Researcher: The target is a lysozyme inhibitor LprI family protein from Neisseriaceae, with this sequence: MKKALLVAAILLAGGSVYAETNIDYQSQYDQCVDRITAPYNGAIAACARSVDALVSEDLNNTYENIYNFYANDNNPYSPETARLLKASQVAYLDYRSKMCQFRNRIGAMPMDVICPMEMNIRRLRELQEYKLGQ

The starting design is a 90-residue minibinder: MKINGENQIGVVMFNGKLAFHIPDTNIVILYNIKKKKATVLYEKDGEFYPVKYEFSEEEKKAIKEVAIKFFKEEGLSEESLEAFLKLIEN

Folding the sequences together gives this model.
């Protein structure tokens, strides 16, 4: 009885929206690492760098999509909205750099490539909530 | 990680794109399967920059071997594989 009710509630949660935002770069990193037969820092770094290249492109495209909408909109508040998004992205890149330097000093190798990847995955998810053409 | 690609290290596919990491370098090849377009990227501090990179003959051979195996395993078209290999030949 209760299990049937939970299934019905889940079905009402709008699965198509989750499918579009359910890009799982972390899972791709984990699968890449799982394929390593003799794990070492160089092989793990390759997985992280490859995934980060993919997510970085997606993040930049997502940021540009949102920025360009507000930068070109006729609403008189839209130039300030675009400026605030740009300022937030500048601040994010600075925060990522500093946080990843901190993590690299206290963490196991290859944190210098894992940290940016993980932060970019989270930032992408954050910005995807504002992606336009929704 | 071995450049010969026996364990598919450094190859990731997601959302119609491939990333190939060249071992012992900061070089990643980003390939769009649908557009059949590649960009060679240099990574520094989590930032990726387009770069002109001259692949060694050993690197070209390893990339080709890994790509042939990966495209076959993932069921990607031979047309897309041929397009990728042409881009790597420069």
């Amino acid at each position: 009885m209760k299990k049937a009710l939970l299934v019905a509630a889940i079905l009402l949660a709008g699965g198509s929206v989750y499918a579009e935002t359910n890009i799982d770069y972390q899972s791709q990193y984990d699968q890449c690492v799982d394929r390593i037969t003799a794990p070492y820092n160089g092989a793990i770094a390759a997985c992280a760098r490859s995934v980060d290249a993919l997510v970085s492109e997606d993040l930049n495209n997502t940021y540009e999509n949102i920025y360009n909408f507000y930068a070109n909109d006729n609403n008189p508040y839209s130039p300030e909205t675009a400026r605030l998004l740009k300022a937030s992205q500048v601040a994010y890149l600075d925060y990522r750099s500093k946080m990843c330097q901190f993590r690299n000093r206290i963490g196991a190798m290859p944190m210098d490539v894992i940290c940016p990847m993980e932060m970019n995955i989270r930032r992408l998810r954050e910005l995807q909530e504002y992606k336009l053409g929704q | 990680m071995k450049i010969n690609g026996e364990n598919q290290i450094g190859v990731v596919m997601f959302n119609g794109k491939l990333a190939f990491h060249i071992p012992d370098t900061n070089i990643v090849i980003l390939y769009n399967i649908k557009k059949k377009k590649a960009t060679v990227l240099y990574e520094k501090d989590g930032e990726f920059y387009p770069v002109k990179y001259e692949f060694s003959e050993e690197e070209k051979k390893a990339i080709k071997e890994v790509a042939i195996k990966f495209f076959k395993e993932e069921g990607l078209s031979e047309e897309s594989l041929e397009a990728f290999l042409k881009l790597i030949e420069n």

How does it sit on the target?

Modeller: Every structure and outcome here comes from computation, with nothing measured. The binder lays its strands across the target's helices. Binder V12, A19, V28 and L30 cover a largely nonpolar patch formed by target C32, S50, V51, A53 and L54, while binder F48 rests against R49, D52, A53 and S56. Salt bridges join binder K17, E43 and E47 to target E57, R49 and R96, respectively.

Researcher: What does K to N at binder position 17 do?

Modeller: It gives a predicted loss. K17, on the second strand, lies against target E57 and pairs with its charge. Asparagine is shorter and uncharged, so losing that pairing is a plausible cause, though the mutant cannot be placed reliably.

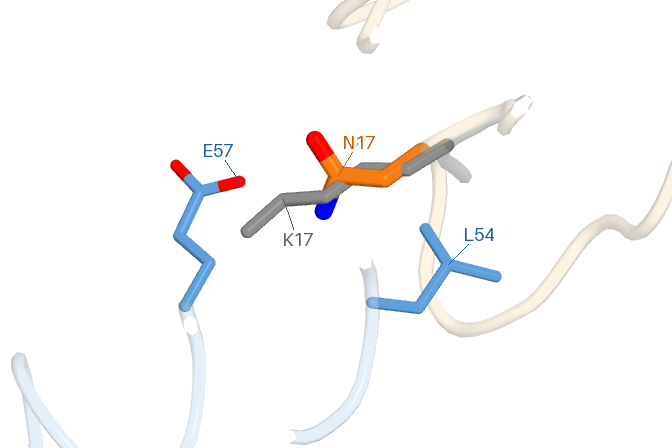
K to N at position 17, with the old side chain gray, the new one orange, and target L54 and E57 blue. Throughout, dashed lines are the polar contacts of just the one model drawn; the text goes by what most predictions agree on, which may be fewer bonds.

Researcher: What about G to E at position 10 with M to R at position 13?

Modeller: That design is inferior by the score. On the first strand, G10 hydrogen bonds through its backbone to target S50, and M13 only grazes target Q28. The new contacts are uncertain. Glutamate may be awkward to bury against the helix, but either mutation could be responsible.

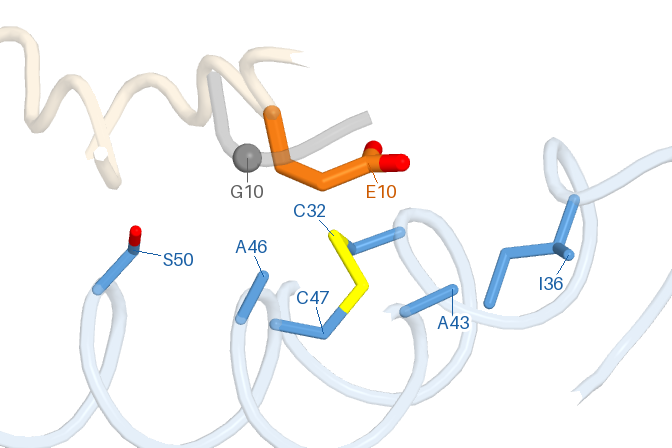
G to E at position 10, overlaid on the earlier pose near target C32, A46, C47 and S50.

Researcher: And A to E at position 19?

Modeller: The predicted loss is large. A19 points from the second strand onto target S50 and L54. No dependable pose emerges for the mutant, but glutamate probably forces both bulk and an unpaired charge into a snug site.

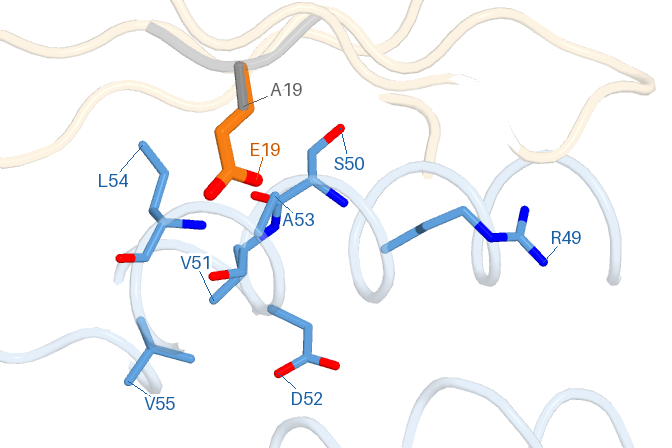
A to E at position 19, overlaid on the earlier pose near target S50, A53 and L54.

Researcher: How does M to F at position 1 fare with V to R at position 28?

Modeller: The pair is predicted to be strongly deleterious. Binder M1, in a loop, touches target Y40, and V28, on the third strand, meets target R49 and A53. Arginine there could crowd and repel R49, but the pose is unresolved and the phenylalanine's effect cannot be separated.

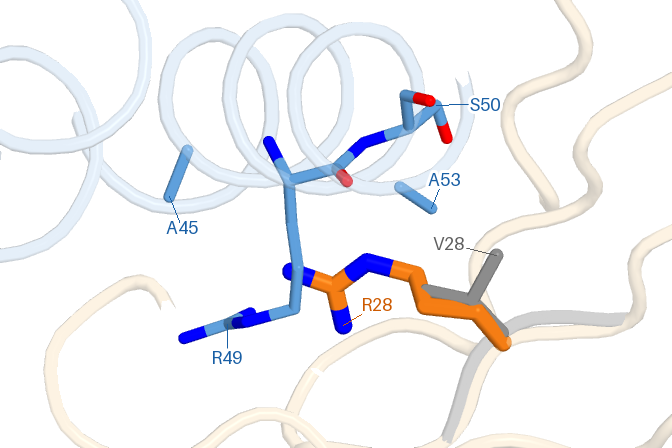
V to R at position 28, overlaid on the earlier pose near target R49 and A53.

Researcher: What happens with E to M at position 43?

Modeller: The modelled interface deteriorates. E43 reaches from the fourth strand to form a salt bridge with target R49. Methionine has reach but no charge, which may explain the result, although its own contacts are unclear.

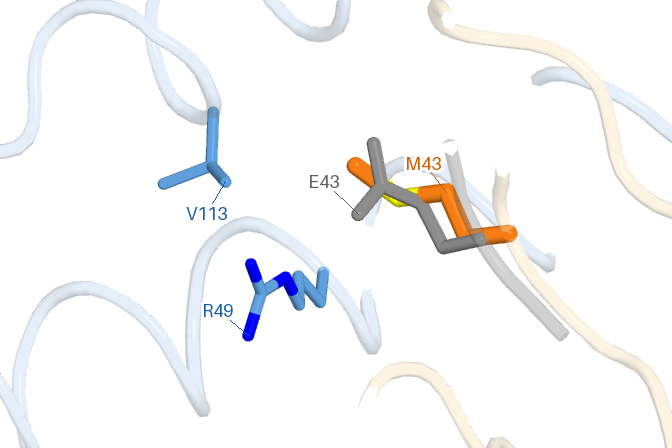
E to M at position 43, beside target R49 and V113.

Researcher: And K to Y at position 17?

Modeller: This is a predicted loss, so the starting design remains the running best. The mutant has no trustworthy pose, but tyrosine, like asparagine, cannot form lysine's salt bridge with target E57. Losses with both a small and a large replacement suggest that the positive charge matters.

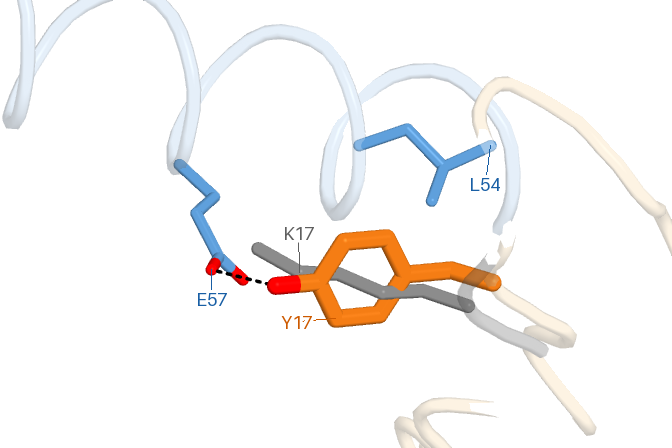
K to Y at position 17, beside target L54 and E57.

Researcher: What of M to H at position 13 with H to E at position 21?

Modeller: Together they are predicted to be neutral, and neither is kept. Position 13 still only brushes target Q28. On the second strand, E21 exchanges histidine's hydrogen bond to target R49 for a salt bridge and bonds to the backbone of target A46. Binder K17 and T25 also gain contacts, while G10 loses its bond to target S50, so the changes may offset one another.

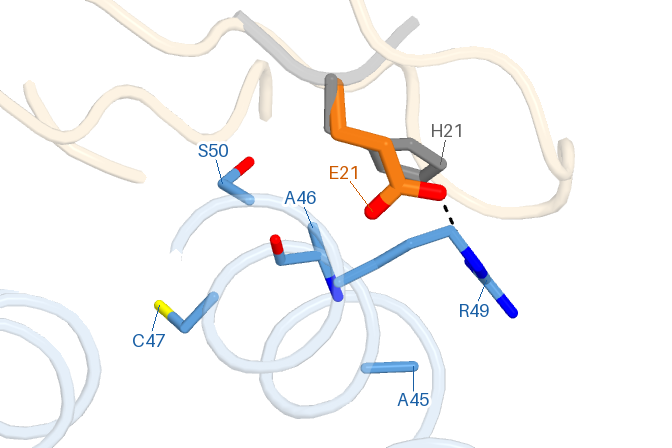
H to E at position 21, near target A46, R49 and S50.

Researcher: How about G to V at position 10 with F to M at position 14?

Modeller: That brings a large predicted gain and becomes the running best. V10 gives up glycine's backbone bond to target S50 and settles against A46 and C47. Further along the first strand, M14 keeps phenylalanine's contacts with target Y25 and Q28 but leaves I23 and D24. Valine plausibly fills a vacant nonpolar space, though neither mutation can be credited alone.

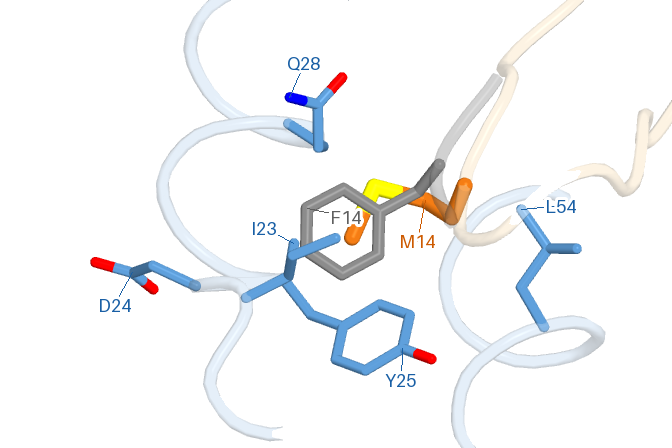
F to M at position 14, near target I23, D24, Y25 and Q28.

Researcher: On that background, what does F to Y at position 48 do?

Modeller: It is inferior to the running best by the score. On the fifth strand, tyrosine preserves the ring's contacts with target R49, D52, A53 and S56, adding hydrogen bonds to D52 and the backbones of R49 and A53. These contacts do not explain the loss. Perhaps stripping water from the hydroxyl costs more than the bonds return.

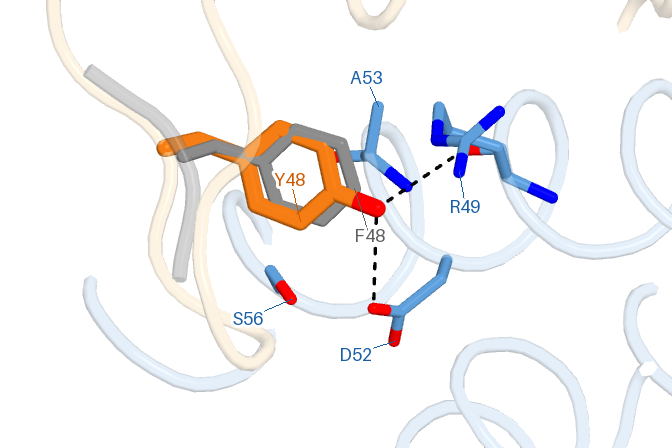
F to Y at position 48, with target R49, D52, A53 and S56.

Researcher: And A to V at position 19 with G to L at position 46?

Modeller: The modelled interface deteriorates sharply. V19 still meets target S50 and L54. In a loop, L46 retains glycine's backbone bond to target R96 and adds packing against R96 and P116. However, binder V28 and L30 lose touch with target A53, and L30 with L54 too. The branched valine may prop the sheet off the helix, though the leucine could also contribute.

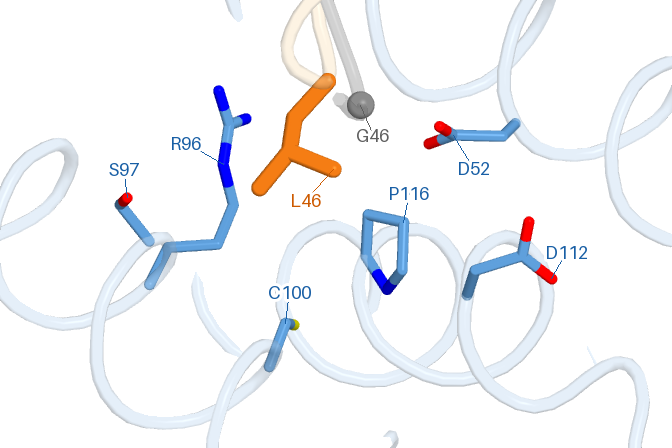
G to L at position 46, near target R96 and P116.

Researcher: What comes of L to V at position 30 with F to W at position 48?

Modeller: The combination is predicted to be deleterious. In the running best, L30 on the third strand spans target A53, L54 and E57, whereas valine reaches only L54. W48 gains a hydrogen bond to target D52 but loses S56. Binder N15 picks up a bond to target D58, while V12, H21 and E43 each give up a contact. A shorter side chain and a wider ring could both disturb the fit.

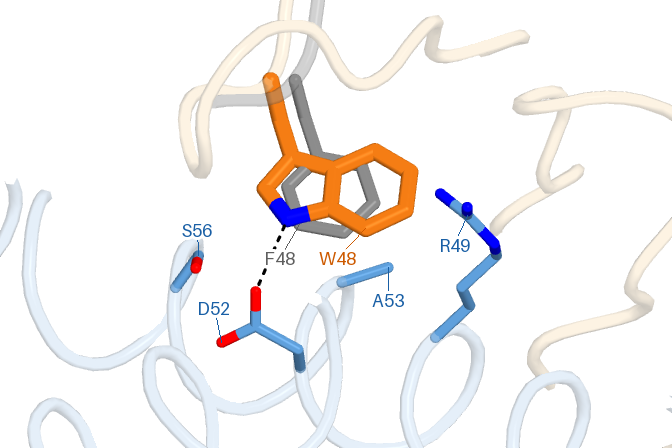
F to W at position 48, with target R49, D52, A53 and S56.

Researcher: And T to S at position 25?

Modeller: The design is about level by the score, so threonine stays. T25, in a loop, hardly reaches target R49, while S25 makes a backbone hydrogen bond to it. The binder also shifts and V10 loses target C47, possibly cancelling any benefit.

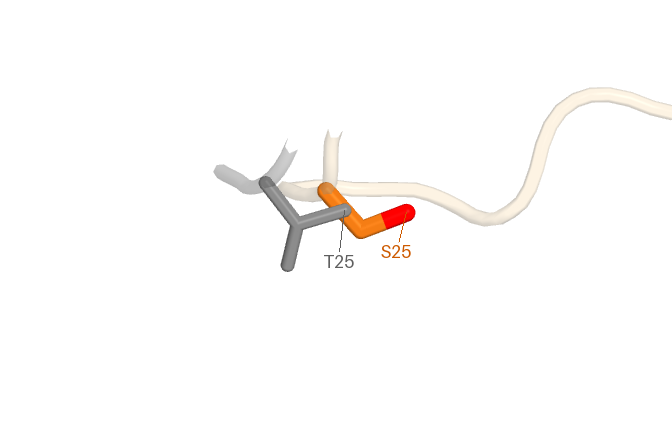
T to S at position 25, with no target residue near enough to show.

Researcher: What does V to Y at position 12 do?

Modeller: It causes a large predicted loss. V12, on the first strand, nestles among target C32, S50, V51 and L54. Tyrosine leaves L54, reaches target L11 and bonds to the backbone of Q28. The binder moves, its K2 and I3 gaining contacts around target R35 and T37 while V10 loses C47. The ring seems too big for the site.

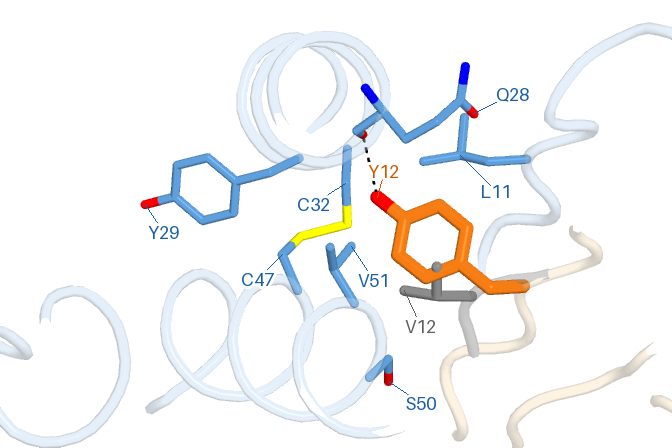
V to Y at position 12, among target L11, Q28, C32, S50 and V51.

Researcher: And M to A at position 14?

Modeller: The modelled interface improves, making this the running best. Methionine touches target Y25 and Q28, and alanine keeps only Y25. Neighbouring binder N15 now meets target I23, although L30 slips off target A53. A smaller side chain may let the adjoining loop settle closer.

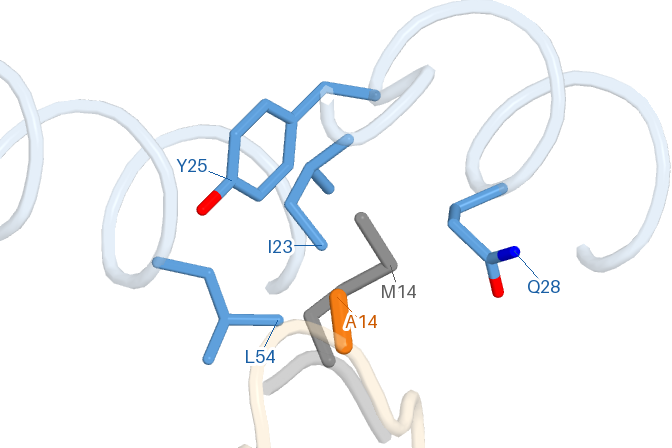
M to A at position 14, near target I23, Y25 and Q28.

Researcher: How does H to A at position 21 fare?

Modeller: It is predicted to be beneficial and is carried forward. Alanine stays against target A46 but gives up histidine's packing and hydrogen bond with R49. New hydrogen bonds link the backbone of binder V11 to target R35, and binder D24 to target Y40. Since the design with glutamate here shows no gain, room to approach may matter more than another bond to R49.

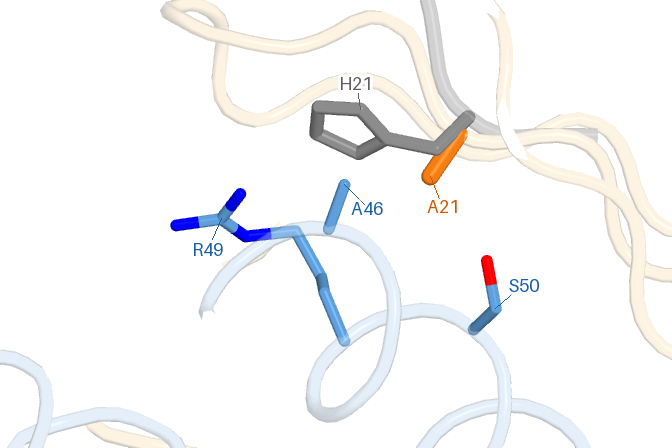
H to A at position 21, beside target A46, R49 and S50.

Researcher: What about P to V at position 23?

Modeller: The prediction is essentially unchanged, and proline stays. P23, in a loop, skims target Y40, G42 and A46, while valine sits against A43 and A46. The contacts leave it unclear why the closer packing adds nothing.

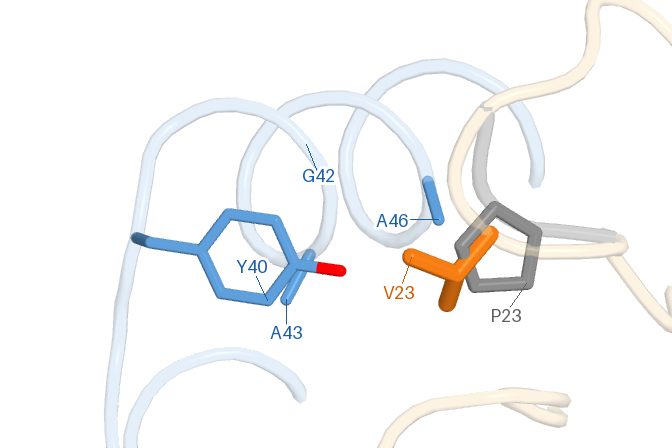
P to V at position 23, near target Y40, G42, A43 and A46.

Researcher: Which design is best overall?

Modeller: The one carrying G to V at position 10, F to A at position 14 by way of methionine, and H to A at position 21. It is far superior to the start by the score, and its interface is predicted with confidence.

Its sequence is: MKINGENQIVVVMANGKLAFAIPDTNIVILYNIKKKKATVLYEKDGEFYPVKYEFSEEEKKAIKEVAIKFFKEEGLSEESLEAFLKLIEN

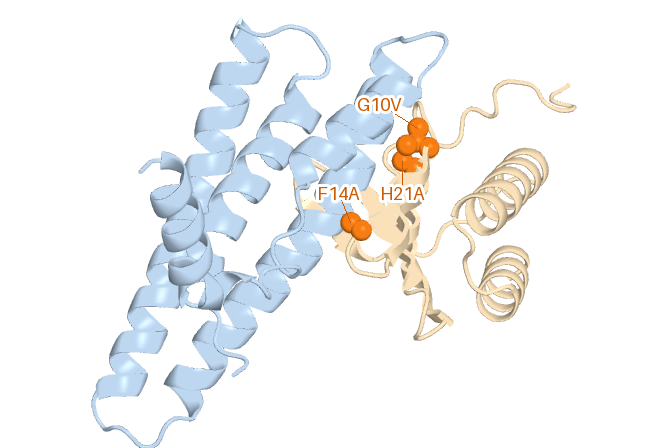
The final complex, with the target pale blue, the binder pale orange and side chains that differ from the start as orange spheres.

Researcher: So what does this target want from a binder?

Modeller: The predictions favor a sheet with compact nonpolar side chains facing the helices. That means valine at binder positions 10 and 12, around target C32, and alanine at 14, 19 and 21, against target Y25, L54 and A46, respectively. V28 and L30 extend that surface, and position 48 does best with phenylalanine among the rings tried. Support for V10, V28 and L30 comes only from paired mutations.

They also favor complementary charges: a positive side chain at binder position 17 for target E57, and a negative one at 43 for target R49. Binder E47 pairs with target R96, though no mutation tests it. The changes to avoid, on these predictions, are removing the charge at 17 or 43, putting a large ring at 12, adding bulk or charge at 19, and adding a hydroxyl at 48 even when it makes extra hydrogen bonds.